Nanobody replacements against a bacterial DUF971 domain-containing protein

The starting design is a nanobody that meets its target, a bacterial DUF971 domain-containing protein, with all three CDR loops and part of its framework. The structures and binding effects described here all come from computation, and none has been measured.

Target: MVTLPTGFELAPQARELILTWTDGEVTRHDYTELRRLCPCANCEIERDKVRQSMGLRIISGTRPHPAAPLLLKVEPVGRYALRFEWEDGHSAGIYPFAFLREHRLE

Starting nanobody: QVKLQESGGGLVQPGGSLRLSCASSVPVSTHFFNGWYRQAPGKQRELVAGIYMDGFTVYADSVKGRFTISRDDAKNTVFLQMNSLTTEDTAVYYCNAGILEGYRVEQYWGQGTQVTVSS

Folding the sequences together gives this model.
């Protein structure tokens, strides 16, 4: 059976997104990791800047470990992905289902 | 509020066919996912067939080619056509709807309908 979400739910007290899947699995996804791994172009660029800075031996101790914003909204995008709206106003990330399945809490 | 009503279960001989129906009290256009699940005695409930809002379908390997899920939006009904039944298909069959309500998918379940495949 093709592995796809059958549902999703926000658990803000635990700061987790919970997905249910066609194979009966339930996966949990930490807001901090979801926000850190946002696949949108601007977030990729920002991660590349941090990587370049570290490669140039300019380690910014001021690069904040972002406090996880709340995930406010989850919106399906076709049969491929979810789009997230974050408390910090960021909403450009489109997270493929395969990506979410792979990046879950253990 | 949301009510799912299954029908079409019963006793059938091996090799026979049954058609299950799941009537919804709300438009199926609000359904993210509709699934038929089954639970045999002593086993976990499993998804056997599902249909998404855009008409995409998924099937358990054990029923692929024998079962067909379909949806009639005008009747607010989801169907499961079950052909070439075997005793391994004996179970209670549950209709499930995942309905998009705001920013999450709420799960609703029917009461179940018994399918018994026996000579």
């Amino acid at each position: 059976m093709v592995t796809l979400p059958t549902g999703f739910e926000l658990a803000p007290q635990a700061r987790e997104l919970i997905l249910t899947w066609t194979d009966g699995e339930v996966t949990r996804h930490d807001y901090t990791e979801l926000r850190r791994l946002c696949p949108c172009a601007n977030c990729e660029i920002e991660r590349d800047k941090v990587r370049q800075s570290m490669g140039l031996r300019i380690i910014s101790g001021t690069r904040p470990h972002p406090a996880a914003p709340l995930l406010l909204k989850v919106e399906p995008v076709g049969r491929y992905a979810l789009r997230f709206e974050w408390e910090d106003g960021h909403s450009a990330g489109i997270y493929p289902f395969a990506f979410l399945r792979e990046h879950r809490l253990e | 509020q949301v009510k799912l009503q299954e029908s079409g279960g019963g006793l059938v001989q091996p090799g026979g066919s049954l058609r299950l129906s799941c009537a919804s009290s709300v438009p199926v256009s609000t359904h993210f996912f509709n699934g038929w699940y089954r639970q045999a005695p002593g086993k976990q409930r499993e998804l056997v067939a599902g249909i998404y809002m855009d008409g995409f379908t998924v099937y358990a390997d054990s029923v692929k080619g024998r079962f067909t899920i379909s949806r009639d939006d005008a009747k607010n009904t989801v169907f499961l056509q079950m052909n070439s039944l075997t005793t391994e298909d004996t179970a209670v069959y549950y209709c499930n709807a995942g309905i998009l309500e705001g920013y999450r998918v709420e799960q609703y379940w029917g009461q179940g309908t018994q399918v018994t495949v026996s000579s």

Numbering runs sequentially along each chain and follows no antibody scheme. In CDR1, Phe32 and Phe33 rest against the target's Thr6. In CDR2, Tyr52 hydrogen-bonds to the backbone of target Pro5, and Asp54 forms a salt bridge with target Arg79. CDR3 runs along a target strand, with Val105 bonding backbone to backbone with target Phe8. Each variant is built on and compared with the baseline, the best design so far.

1. Q: What happens with tyrosine in place of Ser29 in CDR1 and aspartate in place of Leu100 in CDR3? A: The variant scores above the start and becomes the baseline. Position 29 has no lasting target contact either way, and Asp100 only grazes target Phe8, which leucine leaned against. Nearby, binder Tyr103 gains a backbone hydrogen bond with target Leu10, and binder Arg104 a salt bridge with target Glu9. CDR3 may fit the strand better, though neither replacement can be credited alone.

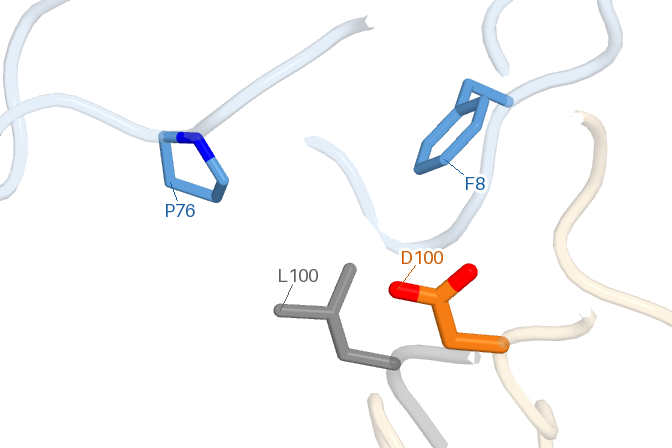
Aspartate in place of Leu100 near target Phe8 and Pro76, with the old side chain gray, the new one orange and target residues blue. Dashes in these pictures mark polar contacts in a single prediction; a bond that most other predictions lack is treated as absent in the text.

2. Q: What does asparagine in place of Asp54 in CDR2 do? A: It is predicted to be beneficial and is carried forward. The salt bridge with target Arg79 gives way to contact with target Pro76 and a hydrogen bond to the Gly78 backbone. Binder Phe32 also reaches target Phe8 and Leu82. Unlike a carboxylate, an amide can donate a hydrogen bond, which may suit this loop's backbone.

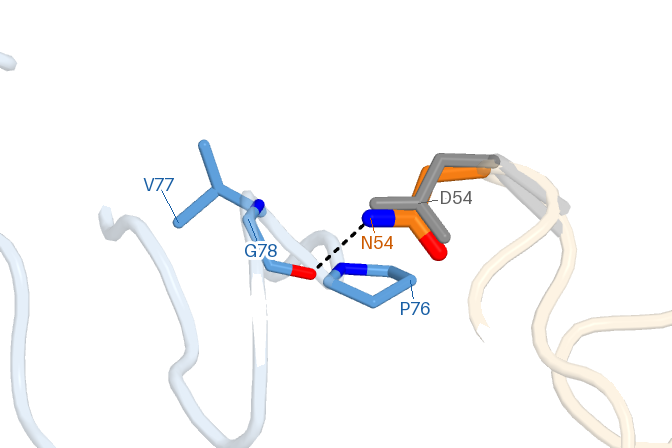
Asparagine in place of Asp54 near target Pro76, Val77 and Gly78, with the old binder laid onto the new pose.

3. Q: How do alanine in place of Asp100 and glutamate in place of Arg104, both in CDR3, fare? A: The variant scores far below the baseline and is dropped. Ala100 loses the faint contact with target Phe8, while Glu104 puts a negative charge beside target Glu9, where arginine formed a salt bridge. Repulsion is a likely cause, although the two replacements are not separated.

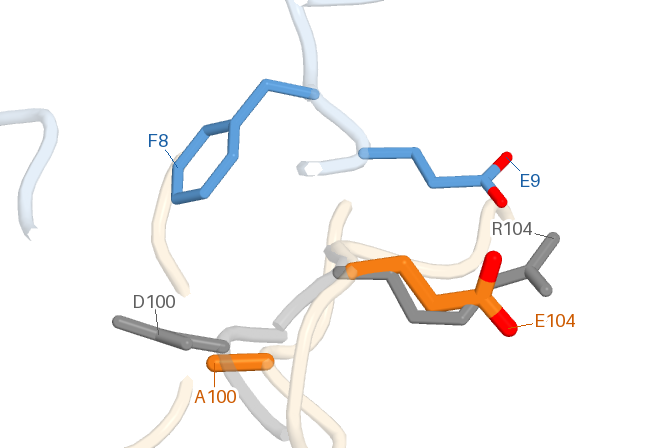
Glutamate in place of Arg104 and alanine in place of Asp100, with target Phe8 and Glu9.

4. Q: What follows from tryptophan in place of Phe32 in CDR1 and proline in place of Val58 in CDR2? A: The pair is predicted to be beneficial and gives a new baseline. Trp32 keeps phenylalanine's contacts with target Thr6, Gly7, Phe8, Pro76 and Leu82, adds Pro5, and hydrogen-bonds to the Val74 backbone. Pro58 meets target Leu4 and Tyr80, as valine did. The larger ring and its NH donor offer a plausible explanation, but proline may contribute too.

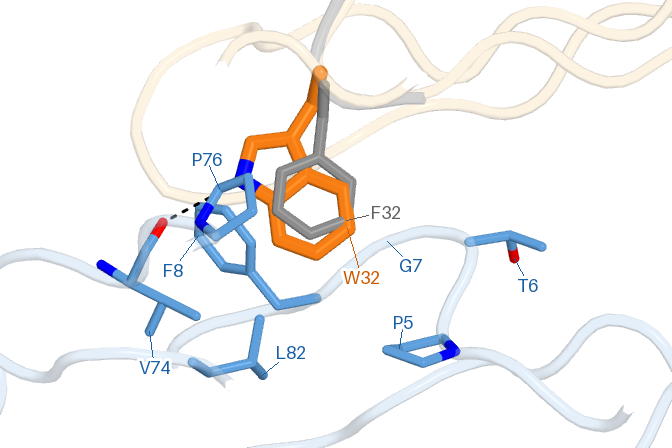
Tryptophan in place of Phe32 among target Pro5, Thr6, Gly7, Phe8, Val74, Pro76 and Leu82.

5. Q: What is the effect of phenylalanine in place of Tyr103 in CDR3? A: It is predicted to be neutral, so tyrosine stays. Both rings lie against target Leu10, and the backbone hydrogen bond to that residue persists. The hydroxyl appears dispensable.

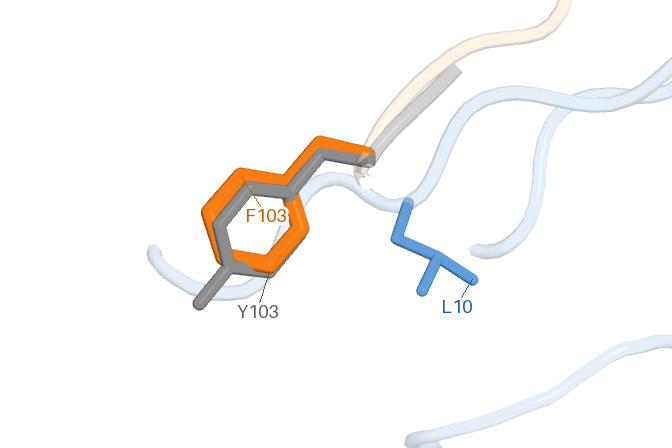
Phenylalanine in place of Tyr103 beside target Leu10.

6. Q: What about lysine in place of Tyr52 and histidine in place of Asn54, both in CDR2? A: Together they are predicted to be strongly deleterious, and neither is kept. Lys52 retains the bond to the target's Pro5 backbone and contact with Pro76, but trades Phe97 for Leu4. His54 only brushes target Pro76 and lacks the Gly78 bond. A charge among nonpolar residues and the missing bond could both matter.

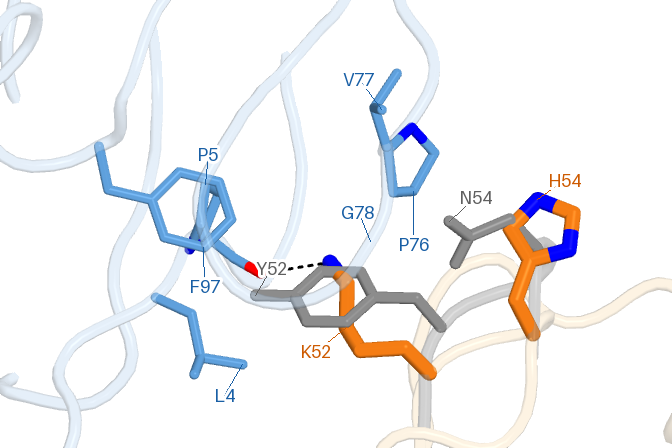
Lysine in place of Tyr52 and histidine in place of Asn54, with target Leu4, Pro5, Pro76, Val77, Gly78 and Phe97.

7. Q: What comes of leucine in place of Trp32 in CDR1 and glycine in place of Tyr52 in CDR2? A: This variant falls far below the baseline, which stands. The model cannot place it reliably, so its contacts are unknown. Both lost rings lay against target Pro76 and bonded to the target backbone, so removing them may leave too little to anchor the nanobody.

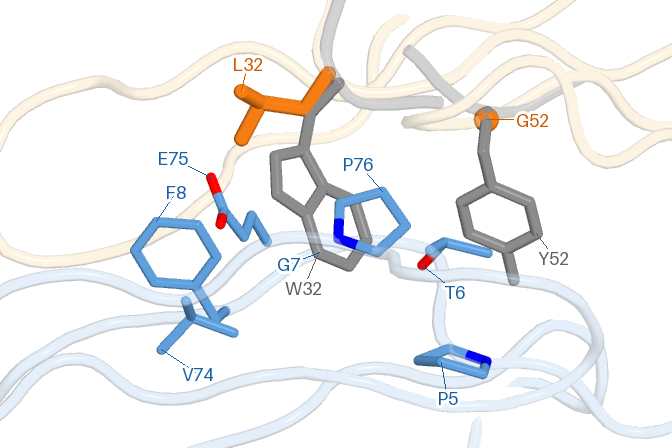
Leucine in place of Trp32 and glycine in place of Tyr52, laid onto the earlier design's pose near target Pro5 to Phe8 and Val74 to Pro76.

8. Q: How do aspartate in place of Asn54 in CDR2 and serine in place of Tyr103 in CDR3 compare? A: They score far below the baseline and are set aside. Asp54 regains the salt bridge with target Arg79 but leaves Pro76 and Gly78. Ser103 keeps the backbone bond to target Leu10 without the side-chain contact. Binder Trp32 also loses target Phe8, Val74 and Leu82, suggesting that the disturbance spreads.

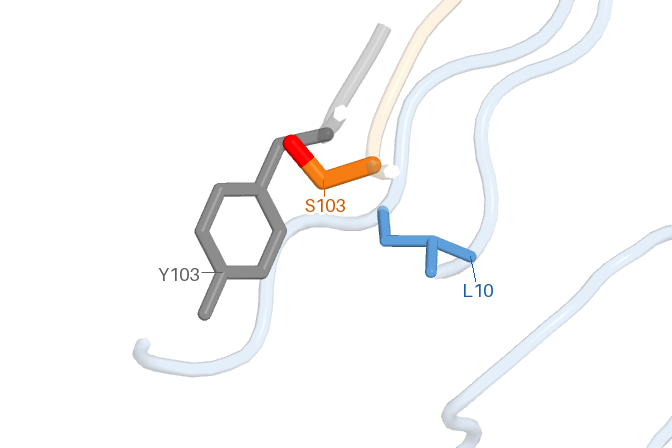
Serine in place of Tyr103 beside target Leu10.

9. Q: What does glycine in place of Tyr52 in CDR2 do alone? A: The replacement is predicted to be strongly deleterious, and tyrosine remains. Glycine has no side chain to reach target Pro5, Pro76 or Phe97, and binder Trp32 loses its bond to target Val74. Tyr52 seems both to fill this patch and to support neighbouring contacts.

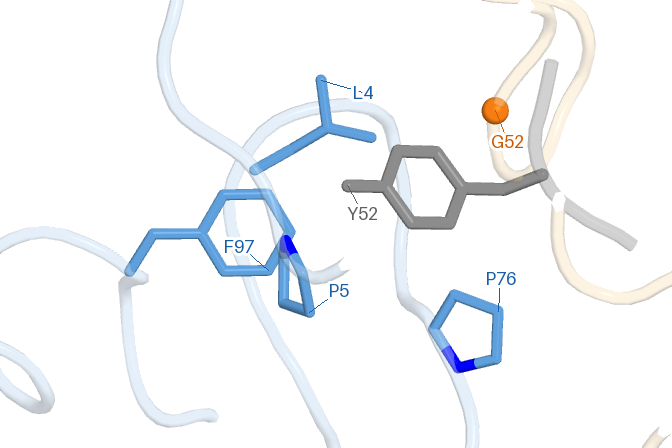
Glycine in place of Tyr52, with target Leu4, Pro5, Pro76 and Phe97.

10. Q: What happens with glutamine in place of Phe33 in CDR1 and valine in place of Tyr103 in CDR3? A: The result scores far below the baseline and is discarded. Gln33 still touches target Thr6 and adds a bond to its backbone. Val103 keeps only the backbone bond to target Leu10, and binder Phe56 and Pro58 lose target Tyr80. The new hydrogen bond apparently cannot offset the lost nonpolar contact.

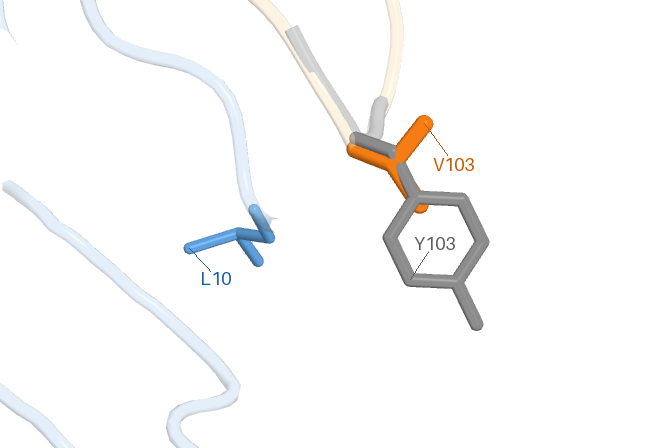
Valine in place of Tyr103 beside target Leu10.

11. Q: How do proline in place of Phe56 in CDR2 and alanine in place of Asp100 in CDR3 perform? A: They are predicted to be deleterious, leaving the baseline unchanged. Phenylalanine lay against target Arg79 and Tyr80, whereas Pro56 reaches only Gly78. Ala100 again loses touch with target Phe8. Proline may also reshape CDR2, since binder Met53 and Asn54 no longer rest against target Pro76.

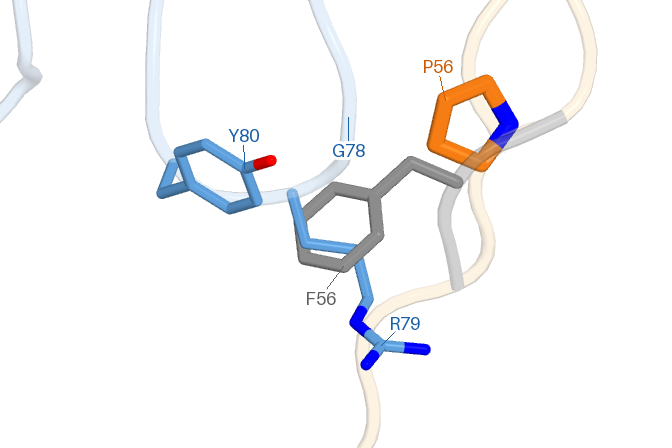
Proline in place of Phe56 near target Gly78, Arg79 and Tyr80.

12. Q: What about aspartate in place of both Asn54 and Phe56 in CDR2? A: The variant lands far below the baseline and is not kept. Asp54 touches target Pro76 but lacks the Gly78 bond. Asp56 bonds to the target's Gly78 backbone and touches Arg79, but loses Tyr80. Neither acid forms a salt bridge, so the cost of shedding water around them may go unrepaid.

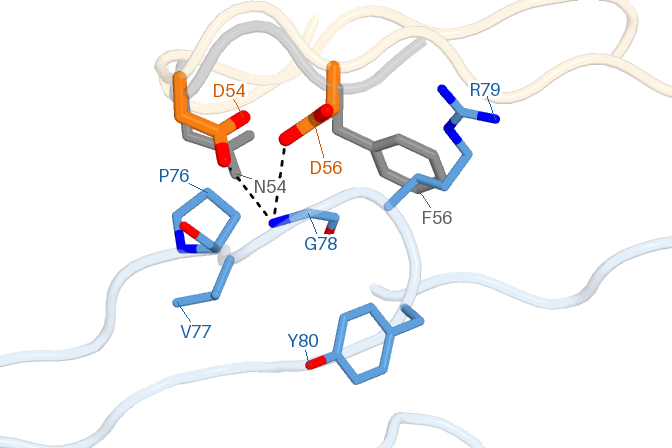
Aspartate in place of Phe56 and Asn54, beside target Pro76 to Tyr80.

13. Q: What follows from valine in place of both Asn54 in CDR2 and Tyr103 in CDR3? A: The prediction is deleterious, and the baseline holds. Val54 touches target Pro76, but its side chain cannot bond to Gly78. Val103 bonds to the target's Leu10 backbone yet seems too short to cover that leucine. Either loss could be responsible.

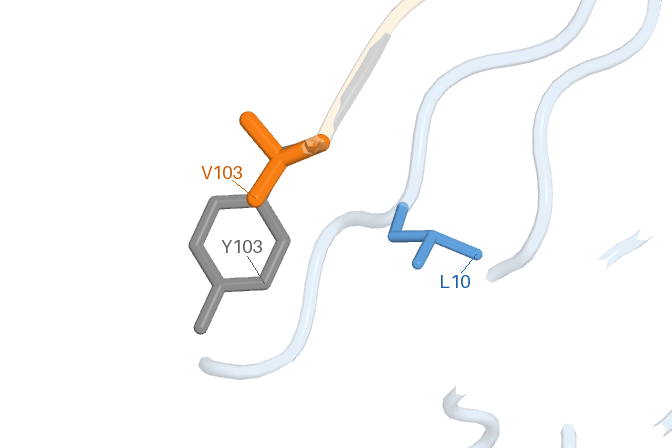
Valine in place of Tyr103, with target Leu10.

14. Q: How do glutamate in place of Tyr52 and arginine in place of Tyr59, both in CDR2, fare? A: They score far below the baseline and are dropped. Glu52 touches target Leu4 and Pro76 but loses Phe97 and the Pro5 bond, plausibly because a carboxylate cannot donate to a backbone carbonyl. Position 59 makes no lasting target contact either way, so the contacts say nothing of its role.

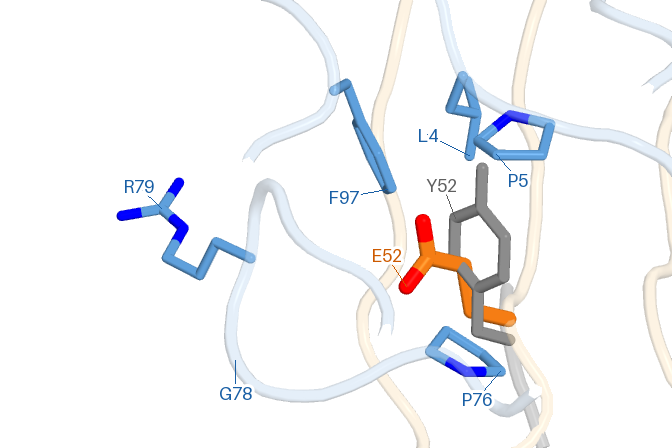
Glutamate in place of Tyr52, with target Leu4, Pro5, Pro76, Gly78, Arg79 and Phe97.

15. Q: What results from glutamine in place of Asn54 in CDR2 and leucine in place of Gln107 in CDR3? A: The pair scores below the baseline and goes no further. Gln54 preserves the contacts with target Pro76 and Gly78 and adds Val77. Leu107 touches target Thr6 but cannot make glutamine's bond to its backbone, and binder Tyr103 loses side-chain contact with target Leu10. This hints at a cost in CDR3, without clearing the longer amide at 54.

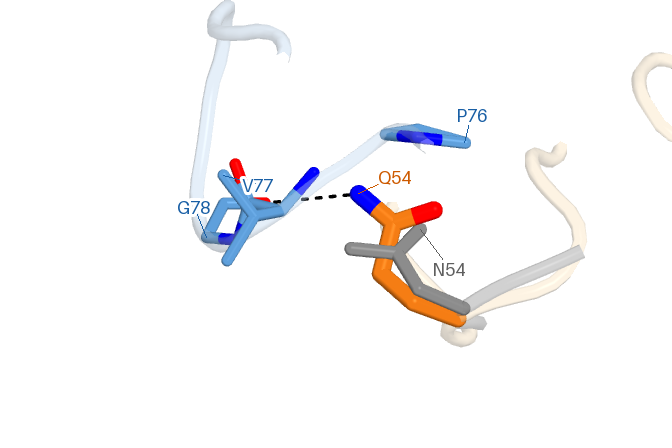
Glutamine in place of Asn54 near target Pro76, Val77 and Gly78.

16. Q: What happens with phenylalanine in place of Trp32 in CDR1 and aspartate in place of Asn54 in CDR2? A: Restoring these starting residues is predicted to be strongly deleterious, so the baseline stays. Phe32 loses target Pro5, Phe8, Leu82 and the Val74 bond. Asp54 swaps target Pro76 and Gly78 for the Arg79 salt bridge. Binder Tyr52 and Met53 also leave Pro76, suggesting a looser fit around that proline.

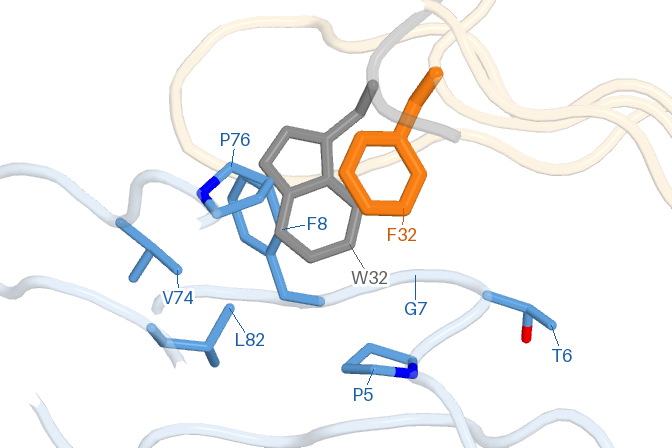
Phenylalanine in place of Trp32 among target Pro5, Thr6, Gly7, Phe8, Val74, Pro76 and Leu82.

17. Q: What do tyrosine in place of Asn54 and methionine in place of Phe56 do in CDR2? A: They score below the baseline and are not adopted. Tyr54 leaves target Pro76 and Gly78 to hydrogen-bond with Glu75. Met56 keeps target Tyr80, loses Arg79 and adds Val77, Gly78 and Phe97. These new contacts look reasonable and do not readily explain the drop.

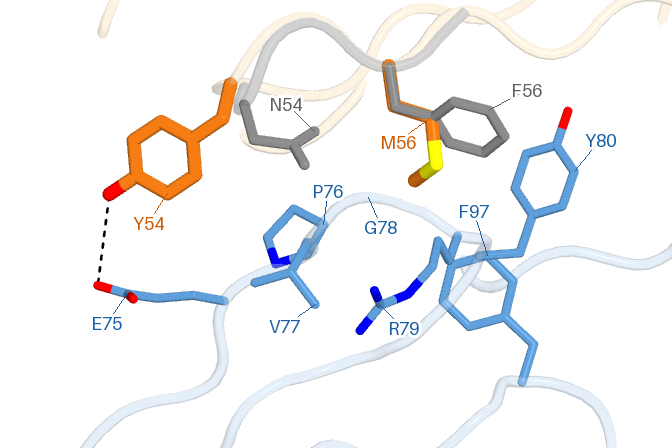
Methionine in place of Phe56 and tyrosine in place of Asn54, with target Glu75 to Tyr80 and Phe97.

18. Q: What does aspartate in place of Asn54 in CDR2 do alone? A: It scores far below the baseline, and asparagine stays. Asp54 touches target Pro76 but has neither the Gly78 bond nor a salt bridge, and binder Pro58 loses target Tyr80. This agrees with variant 2 in favoring the neutral amide. It also means aspartate alone could account for the drops in variants 8, 12 and 16, so those say little about their other replacements.

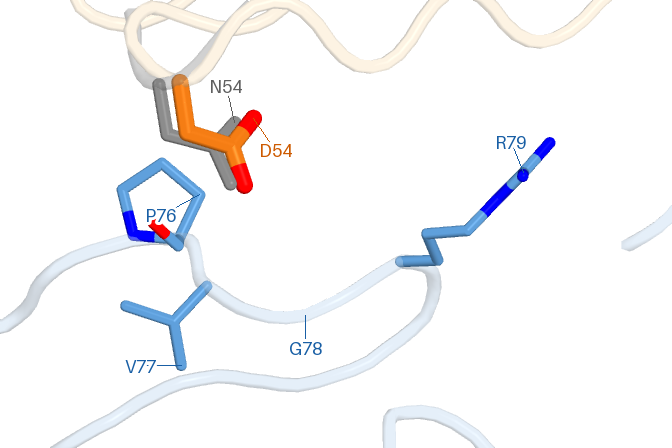
Aspartate in place of Asn54 near target Pro76, Val77, Gly78 and Arg79.

The best design overall is variant 4, carrying Tyr29, Trp32, Asn54, Pro58 and Asp100. It scores far above the start, and its interface is predicted with confidence.

Final nanobody: QVKLQESGGGLVQPGGSLRLSCASSVPVYTHWFNGWYRQAPGKQRELVAGIYMNGFTPYADSVKGRFTISRDDAKNTVFLQMNSLTTEDTAVYYCNAGIDEGYRVEQYWGQGTQVTVSS

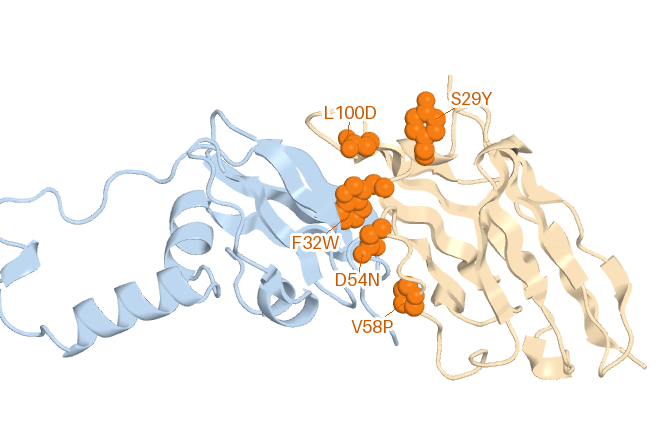
The whole final complex, with the target pale blue, the binder pale orange and side chains that differ from the start as orange spheres.

For this target, the predictions favor covering the nonpolar surface around its Pro76 while hydrogen-bonding to the nearby backbone. Single replacements give the clearest support to binder Tyr52, a ring with a donor that spans target Pro5, Pro76 and Phe97, and binder Asn54, a neutral amide that bonds to target Gly78. Paired replacements suggest a large aromatic with a donor at binder position 32, and aromatic rings at 33 and 56 against target Thr6 and Tyr80 respectively.

In CDR3, the favored arrangement has the binder's 103 and 105 pairing backbone to backbone with the target strand. It places tyrosine or phenylalanine at 103 against target Leu10, a positive charge at 104 facing target Glu9, and a polar side chain at 107 bonding to target Thr6. The predictions argue against aspartate at binder position 54, even with target Arg79 nearby, and against glycine at 52. Less directly, they discourage a charge at 52, an acid at 104, and shrinking the rings at 32, 56 or 103.